User: My target is dihydroneopterin aldolase from Fibrobacter, an enzyme of folate synthesis, and my binder is a nanobody.

Target sequence: MVIEAGKISLKDLSFDCIIGTLPYERTNEQPIVLNVSLWLDFTLAARNEDLAHSIDYAQLAEDLKRFIRLSCFQLEETLVVETGKYIIDHYPKAEMVEVSVRKPLAIPDCVGAESTIRIRR

Starting nanobody: EVQLVESGGGLVQPGRSLTLSCAASGFTDSIEIMGWYRQAPGKQRELVAAIDSAGTKYADSVKGRFTISRDNAKNSIYLQMNSLRPEDTALYYCAATVDYYGYSKRYWGQGTQVTVSS

This is the structural model for those sequences.
Amino acid sequence: MVIEAGKISLKDLSFDCIIGTLPYERTNEQPIVLNVSLWLDFTLAARNEDLAHSIDYAQLAEDLKRFIRLSCFQLEETLVVETGKYIIDHYPKAEMVEVSVRKPLAIPDCVGAESTIRIRR
Amino acid sequence: EVQLVESGGGLVQPGRSLTLSCAASGFTDSIEIMGWYRQAPGKQRELVAAIDSAGTKYADSVKGRFTISRDNAKNSIYLQMNSLRPEDTALYYCAATVDYYGYSKRYWGQGTQVTVSS
């Protein structure tokens, strides 16, 4: 039996930040919706019931909100790439990450314009 | 009328220091985050340093050289910039974020120019 990497996800983490290229977007916050998945080896954490061998997803959510809220990214592509790099740099247990962001209010009649990146260690 | 006023910018030689100040006025709600951002010509506005109730954050490029501080009584923040380099040349903006019910708003100052040149 081979146990492949497990996945931890933050689903629809929502908050306001500066994002976009339009003049009013450069100075006014707007809502975004963030989805993040991390792939890691679950076996030690599961066997020992030990958070030290896993990821603190509450801390991850707080870290990502602060990271993005302090930024002034223009492109969604930049936001997801930089956020993915941040996770790789600060969460060494993550073997791979996927970061997705959408701007729910950007386009009328649309759930939102969305950008997604996957970054492997 | 809410207002953020930066001061302390100028022309300095590499290796020297400057202190930037930002005074906030007219805010009736608590300011959640205050910070310094900078923008060089043709570049995106980027974080320099920010302070909130959880502590401070610094851009990697300024860690160990810049220090942000806050005086809550005066609603002011400061940026001590030591060991300045030519790449620190930019327009430095003060920003304040207020969380309202259902949304957040970031307020910006007009910026103060810092030029580091021989």
């Amino acid at each position: 039996m081979v146990i492949e990497a497990g996945k931890i996800s933050l689903k629809d983490l929502s908050f306001d930040c500066i994002i976009g290229t339009l003049p009013y977007e450069r100075t006014n916050e707007q809502p975004i919706v963030l989805n993040v998945s991390l792939w890691l080896d679950f076996t030690l954490a599961a066997r020992n019931e030990d958070l030290a061998h896993s990821i603190d997803y509450a801390q991850l959510a707080e870290d990502l909100k602060r990271f993005i809220r302090l930024s002034c990214f223009q492109l969604e592509e930049t936001l997801v790439v930089e956020t993915g790099k941040y996770i790789i740099d600060h969460y060494p247990k993550a073997e791979m990450v996927e970061v997705s962001v959408r701007k729910p209010l950007a386009i009328p009649d649309c759930v939102g314009a969305e950008s997604t990146i996957r970054i492997r260690r | 009328e809410v207002q953020l006023v930066e001061s302390g910018g100028g022309l300095v030689q590499p290796g020297r220091s400057l202190t930037l100040s930002c005074a906030a006025s007219g805010f009736t709600d608590s300011i959640e985050i205050m910070g310094w951002y900078r923008q060089a010509p043709g570049k995106q506005r980027e974080l320099v340093a920010a302070i909130d109730s959880a502590g401070t954050k610094y851009a990697d490029s300024v860690k160990g050289r810049f220090t942000i501080s806050r005086d809550n009584a005066k609603n002011s923040i400061y940026l001590q910039m030591n060991s300045l380099r030519p790449e620190d040349t930019a327009l430095y903006y003060c920003a304040a974020t207020v969380d309202y019910y259902g949304y957040s708003k970031r307020y910006w100052g007009q910026g103060t120019q810092v030029t580091v040149s021989s």

What does the site look like?

Expert: Every structure and binding outcome here is computed, not measured. Residues are numbered sequentially along each chain, without an antibody scheme.

The target presents a helix carrying R66, R69, L70 and S71, with C72 just beyond, and a neighbouring patch of D16, I18, T27 and E29. Binder D52 and D99 form salt bridges with target R66 and R69 respectively, while binder R106 pairs with target E29. Each mutant is compared with the parent sequence, meaning the best design so far.

User: Does the G102P mutant gain or lose affinity?

Expert: Neither; predicted affinity is about the same. This CDR3 position makes no lasting target contact as glycine or proline. Binder S104 picks up a hydrogen bond to target E29, but the parent sequence stays unchanged.

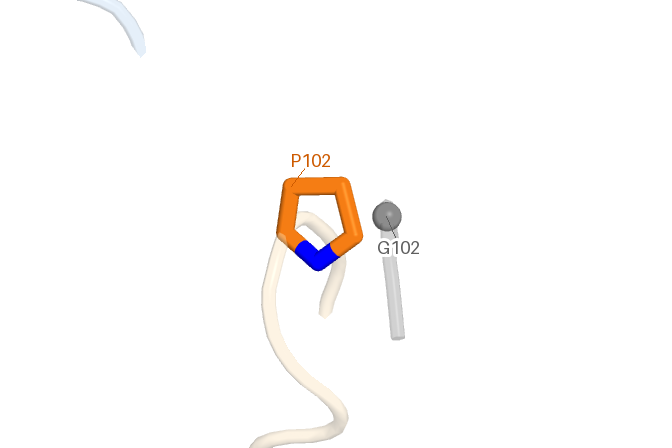
G102P, with the old residue gray and the new one orange; target residues, blue in close-ups, are too distant to appear. Here and below, any dashes link polar atoms that lie close in one sampled model; the description keeps to bonds found in a majority of the models.

User: Say we put S30L into the binder. Gain, loss, or no real change?

Expert: A predicted loss. Neither serine nor leucine at this CDR1 position touches the target consistently, so the contacts do not explain it.

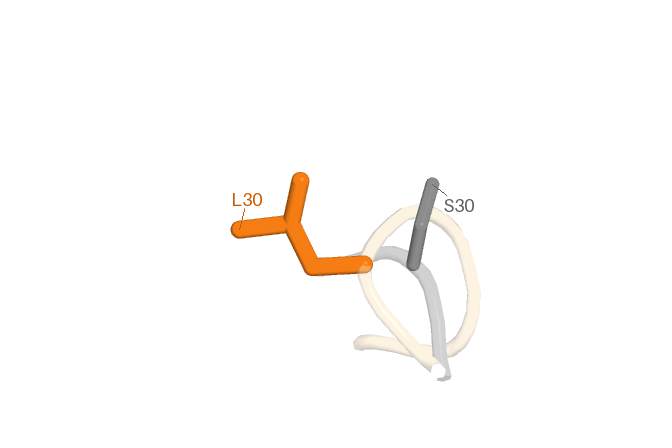
S30L, with no target residue near enough to draw.

User: True or false: R106Y strengthens binding.

Expert: False; modelled binding gets much weaker. In CDR3, the arginine lies against target I18 and E29, forms the salt bridge with E29 and hydrogen-bonds to the backbone of target R69. The tyrosine mutant cannot be placed reliably, probably because a rigid, neutral ring cannot reproduce those polar interactions.

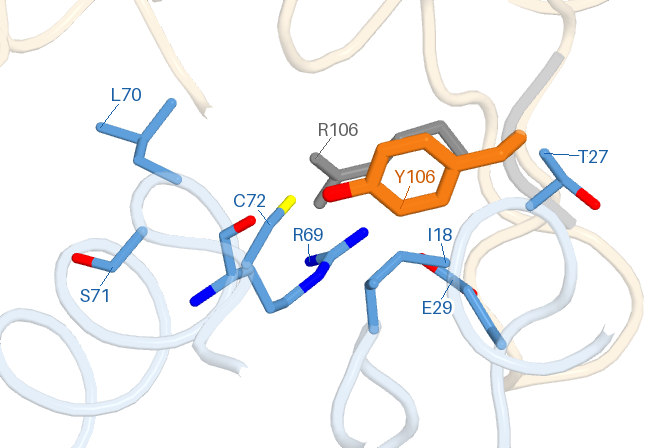
R106Y among target I18, T27, E29, R69, L70, S71 and C72.

User: Is binding lost with Y103H?

Expert: No, it is predicted to improve, and Y103H joins the parent sequence. Both rings at this CDR3 position only graze target D16. New hydrogen bonds appear elsewhere: binder Q44 to target Q74, binder S104 to target E29, and binder R106 to the backbone of target S71. The benefit may be indirect, through how the loop settles.

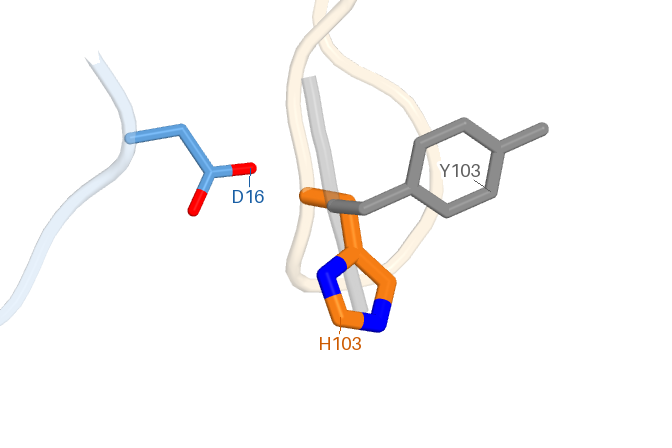
Y103H beside target D16.

User: My colleague thinks the T56R, K57Q, S104K mutant binds more poorly than the parent sequence. Is that so?

Expert: Yes, the prediction agrees. In CDR2, position 56 still only brushes target R66, while Q57 keeps the contact with target L70 and adds a hydrogen bond to R66. In CDR3, K104 gives up serine's hydrogen bonds to target D16 and E29, resting against E29 with its positive charge near target R69. That arginine also swaps its salt bridge from binder D99 to binder E32. Repulsion may contribute, but no mutation is isolated.

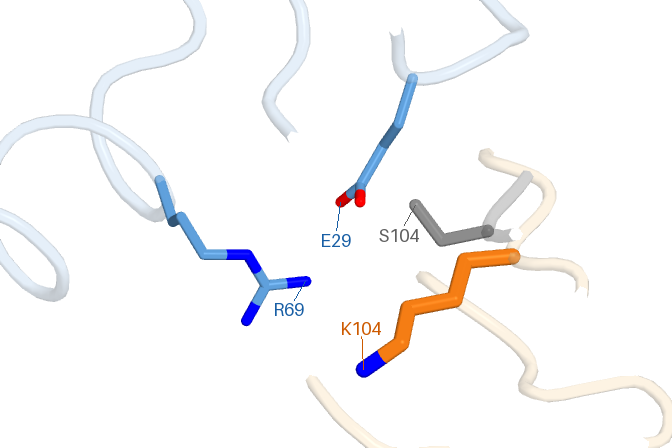
S104K near target E29 and R69, with the old binder laid onto the new pose.

User: Does T97I gain or lose affinity against the parent sequence?

Expert: It loses predicted affinity. Either side chain at this CDR3 position scarcely reaches target E29 and R69. However, binder R106 loses its hydrogen bond to the target S71 backbone, and binder W108 leaves target C72, so the larger, nonpolar residue may disturb its neighbours.

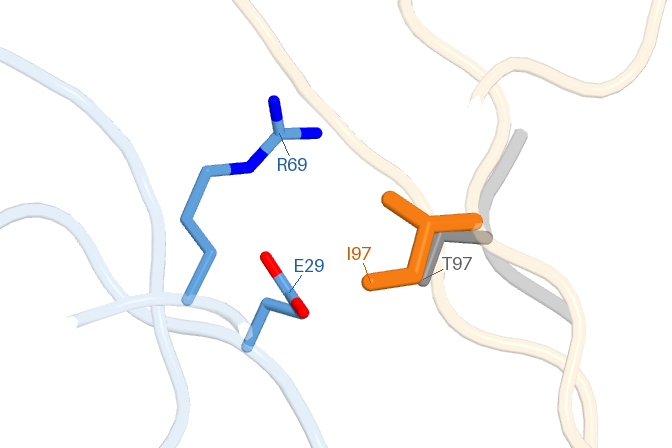
T97I near target E29 and R69.

User: Suppose we combine D52A, G55M and T97L. Gain, loss, or no real change?

Expert: A large computed loss. In CDR2, A52 touches target R66 and L70 but cannot form the salt bridge. M55 reaches target R66, F67, L70 and Y86, where glycine hardly met R66, and L97 rests on target E29. The pose shifts, and binder Y37 and Q44 lose hydrogen bonds. The added packing apparently fails to offset the lost polar contacts, though the individual effects are not separated.

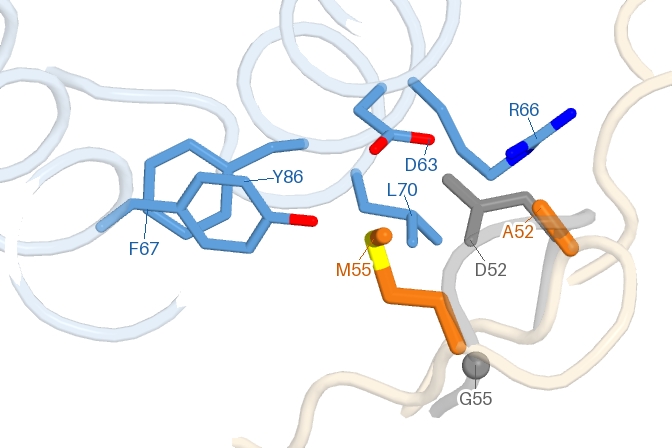
G55M and D52A with target D63, R66, F67, L70 and Y86, the old binder laid onto the new pose.

User: True or false: D99V strengthens binding.

Expert: False; binding is expected to weaken. Valine at this CDR3 position still touches target R69, but the salt bridge is gone. New hydrogen bonds from binder G102 and S104 to the target D16 backbone do not rescue it, which suggests that the charge matters.

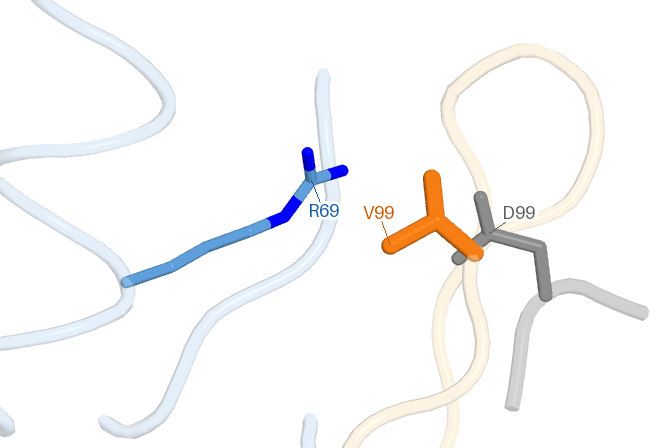
D99V beside target R69.

User: Is binding lost with A54G, D99V and S104A together?

Expert: Yes, predicted binding declines sharply, and no dependable pose emerges. In the parent sequence, A54 in CDR2 leans on target R66, D99 pairs with target R69, and S104 hydrogen-bonds to target D16 and E29. D99V is unfavorable alone, but the share of the other mutations is unclear.

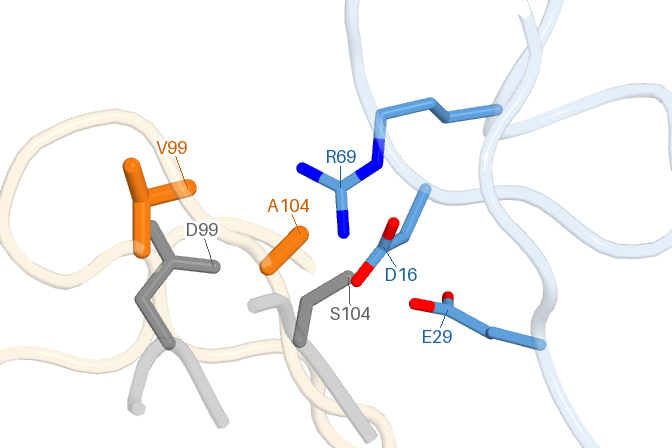
S104A and D99V with target D16, E29 and R69.

User: My colleague expects R106K to bind more poorly than the parent sequence. Do you agree?

Expert: Yes, modelled binding is weaker. Lysine still lies against target I18 and E29, but loses the salt bridge and the hydrogen bonds to the backbone of target R69 and S71. Positive charge alone seems insufficient: arginine's broad guanidinium group can serve several acceptors at once.

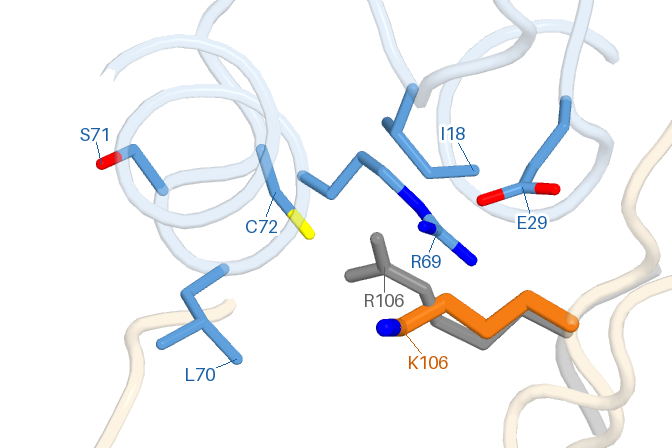
R106K among target I18, E29, R69, L70, S71 and C72.

User: Does the D52W, D99Q, R106Q mutant gain or lose affinity?

Expert: It loses a great deal of predicted affinity. The mutations remove the charges that pair with target R66, R69 and E29, a plausible cause. The pose is too uncertain to describe new contacts.

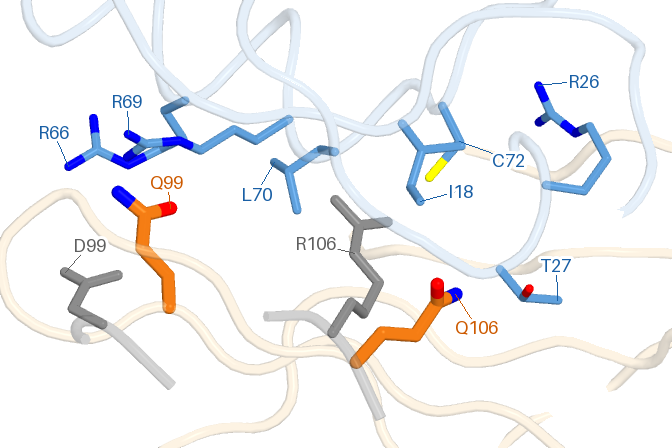
R106Q and D99Q with target residues including I18, T27, R66 and R69.

User: Say we introduce I33E, G55E and R106I. Gain, loss, or no real change?

Expert: A large predicted loss, with no trustworthy pose. In the parent sequence, I33 in CDR1 sits on target L70, and G55 skims target R66. Putting a charge beside that leucine could be costly, as could losing binder R106's polar contacts, but these effects cannot be separated.

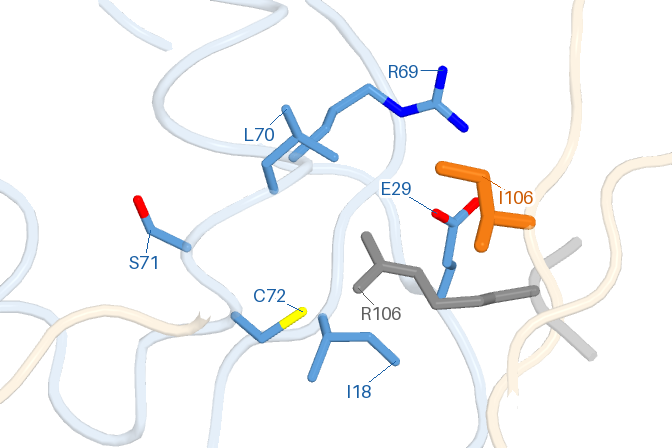
R106I among target I18, E29, R69, L70, S71 and C72.

User: True or false: combining G55M, G102P and S104A strengthens binding.

Expert: True, predicted binding improves, and all three enter the parent sequence. M55 settles against target R66 and L70, offering a nonpolar surface that glycine lacks. P102 just brushes target D16. A104 loses serine's hydrogen bond to target E29, but keeps its backbone bond to D16 and fits against both residues. Binder Q44 also moves from target Q74 to T21 and R26. Closer packing and a stiffer CDR3 may help, although no single mutation can take the credit.

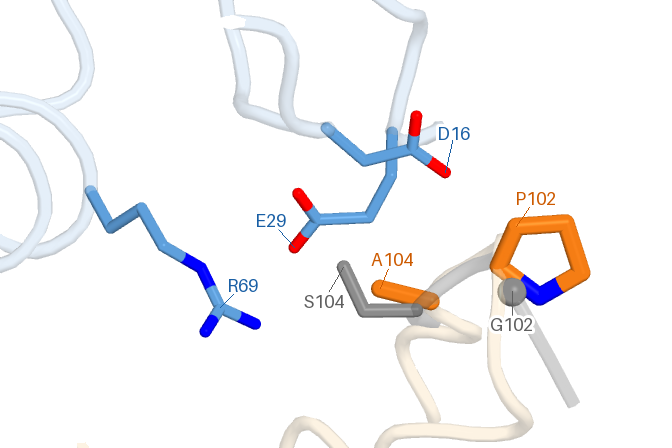
S104A and G102P with target D16, E29 and R69.

User: Is binding lost with Y101G?

Expert: Yes, computed binding falls steeply. Neither residue holds a steady target contact, yet hydrogen bonds vanish from binder R45, K57 and T97 to target R26, S71 and E29 respectively. Binder D99 gains a salt bridge with target K65. The tyrosine may support a CDR3 shape that flexible glycine cannot maintain.

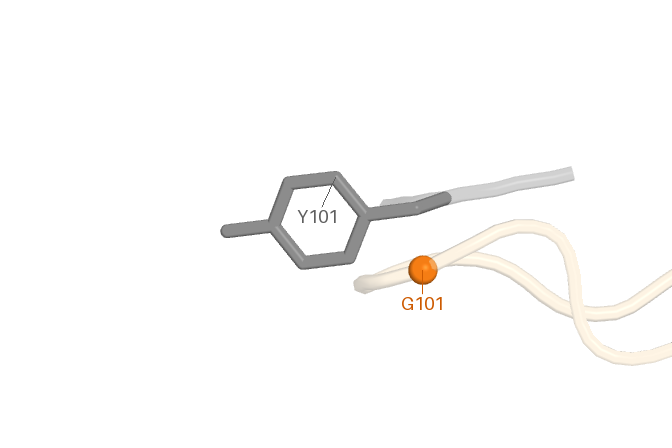
Y101G, with no target residue near enough to draw.

User: My colleague thinks D52A, T97L and Y100W together weaken binding. Is that true?

Expert: Yes, according to the prediction. A52 stays against target R66 and L70 without the salt bridge. L97 trades threonine's hydrogen bond to target E29 for packing on E29 and R69. Position 100 in CDR3 has no stable target contact before or after. The lost polar pairings are a plausible explanation.

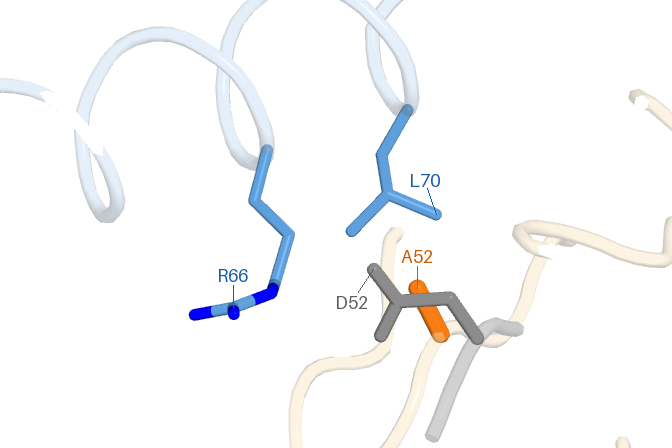
D52A beside target R66 and L70.

User: Does the S53K, T97E, P102T mutant gain or lose affinity?

Expert: It loses heavily in predicted affinity, and its placement is unresolved. In the parent sequence, S53 in CDR2 and P102 only graze target R66 and D16, while T97 hydrogen-bonds to target E29. Lysine near R66 and glutamate near E29 could each meet repulsion, and removing proline could loosen the loop.

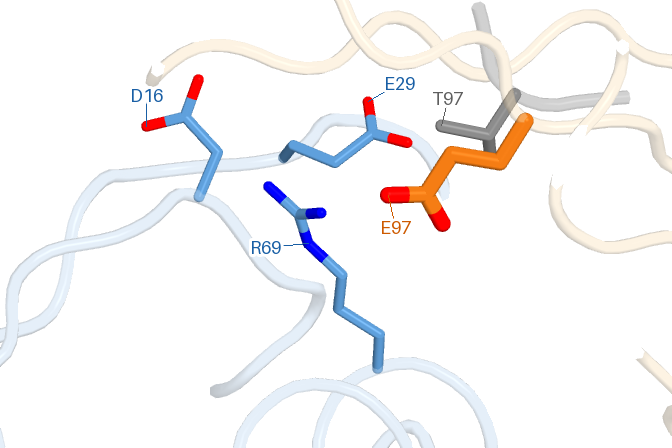
T97E with target D16, E29 and R69.

User: Say we make D52A alone. Gain, loss, or no real change?

Expert: A large predicted loss. Alanine retains contact with target R66 and L70, but the salt bridge disappears, and binder A54 also leaves R66. This isolates the aspartate and suggests that its charge helps anchor CDR2. The contacts do not explain why the loss is smaller alongside T97L and Y100W.

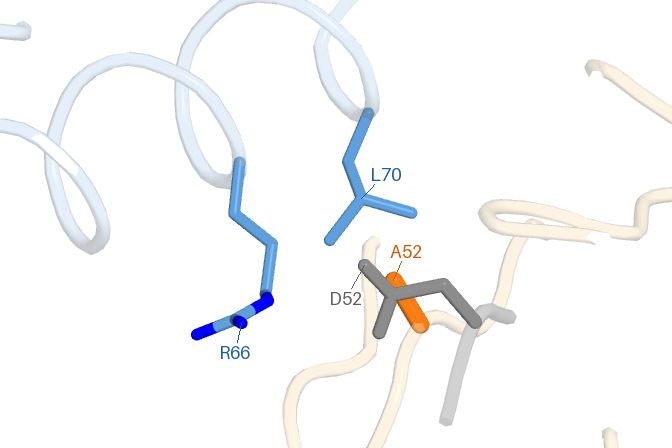
D52A beside target R66 and L70.

User: Which design comes out best overall?

Expert: The one carrying G55M, G102P, Y103H and S104A. It is predicted to bind far better than the starting nanobody, with moderate confidence in the modelled interface.

Final sequence: EVQLVESGGGLVQPGRSLTLSCAASGFTDSIEIMGWYRQAPGKQRELVAAIDSAMTKYADSVKGRFTISRDNAKNSIYLQMNSLRPEDTALYYCAATVDYYPHAKRYWGQGTQVTVSS

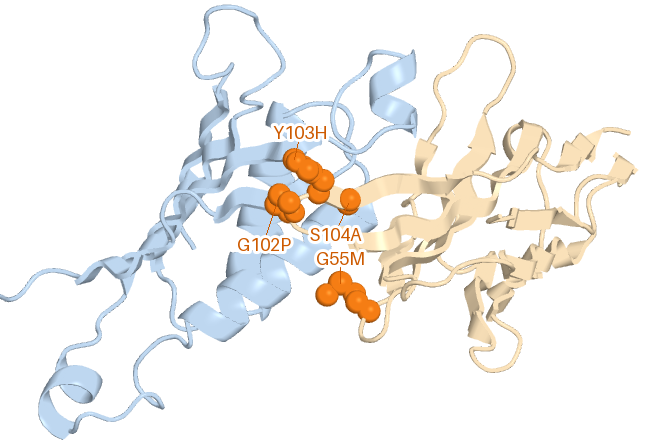
The whole final complex, with the target pale blue, the binder pale orange and side chains that differ from the start as orange spheres.

User: What does this target want from a binder?

Expert: The predictions favor matched charges: aspartates at binder 52 and 99 for target R66 and R69, and arginine at binder 106 for target E29 and I18. Around these, they favor nonpolar packing on target L70, supplied by binder I33 and M55, and a small polar threonine at binder 97 near target E29. In CDR3, H103 is favored individually, while P102 and A104 are favored as a set with M55. Binder framework residues Y37, Q44, R45, L47 and W108 complete the modelled interface, though none is varied here.

The predictions argue against neutralizing the salt bridges, substituting even lysine at binder 106, enlarging binder 97 and, more tentatively, placing like charges together. They also favor keeping binder S30 and Y101, since a residue without steady target contact is not necessarily free to change.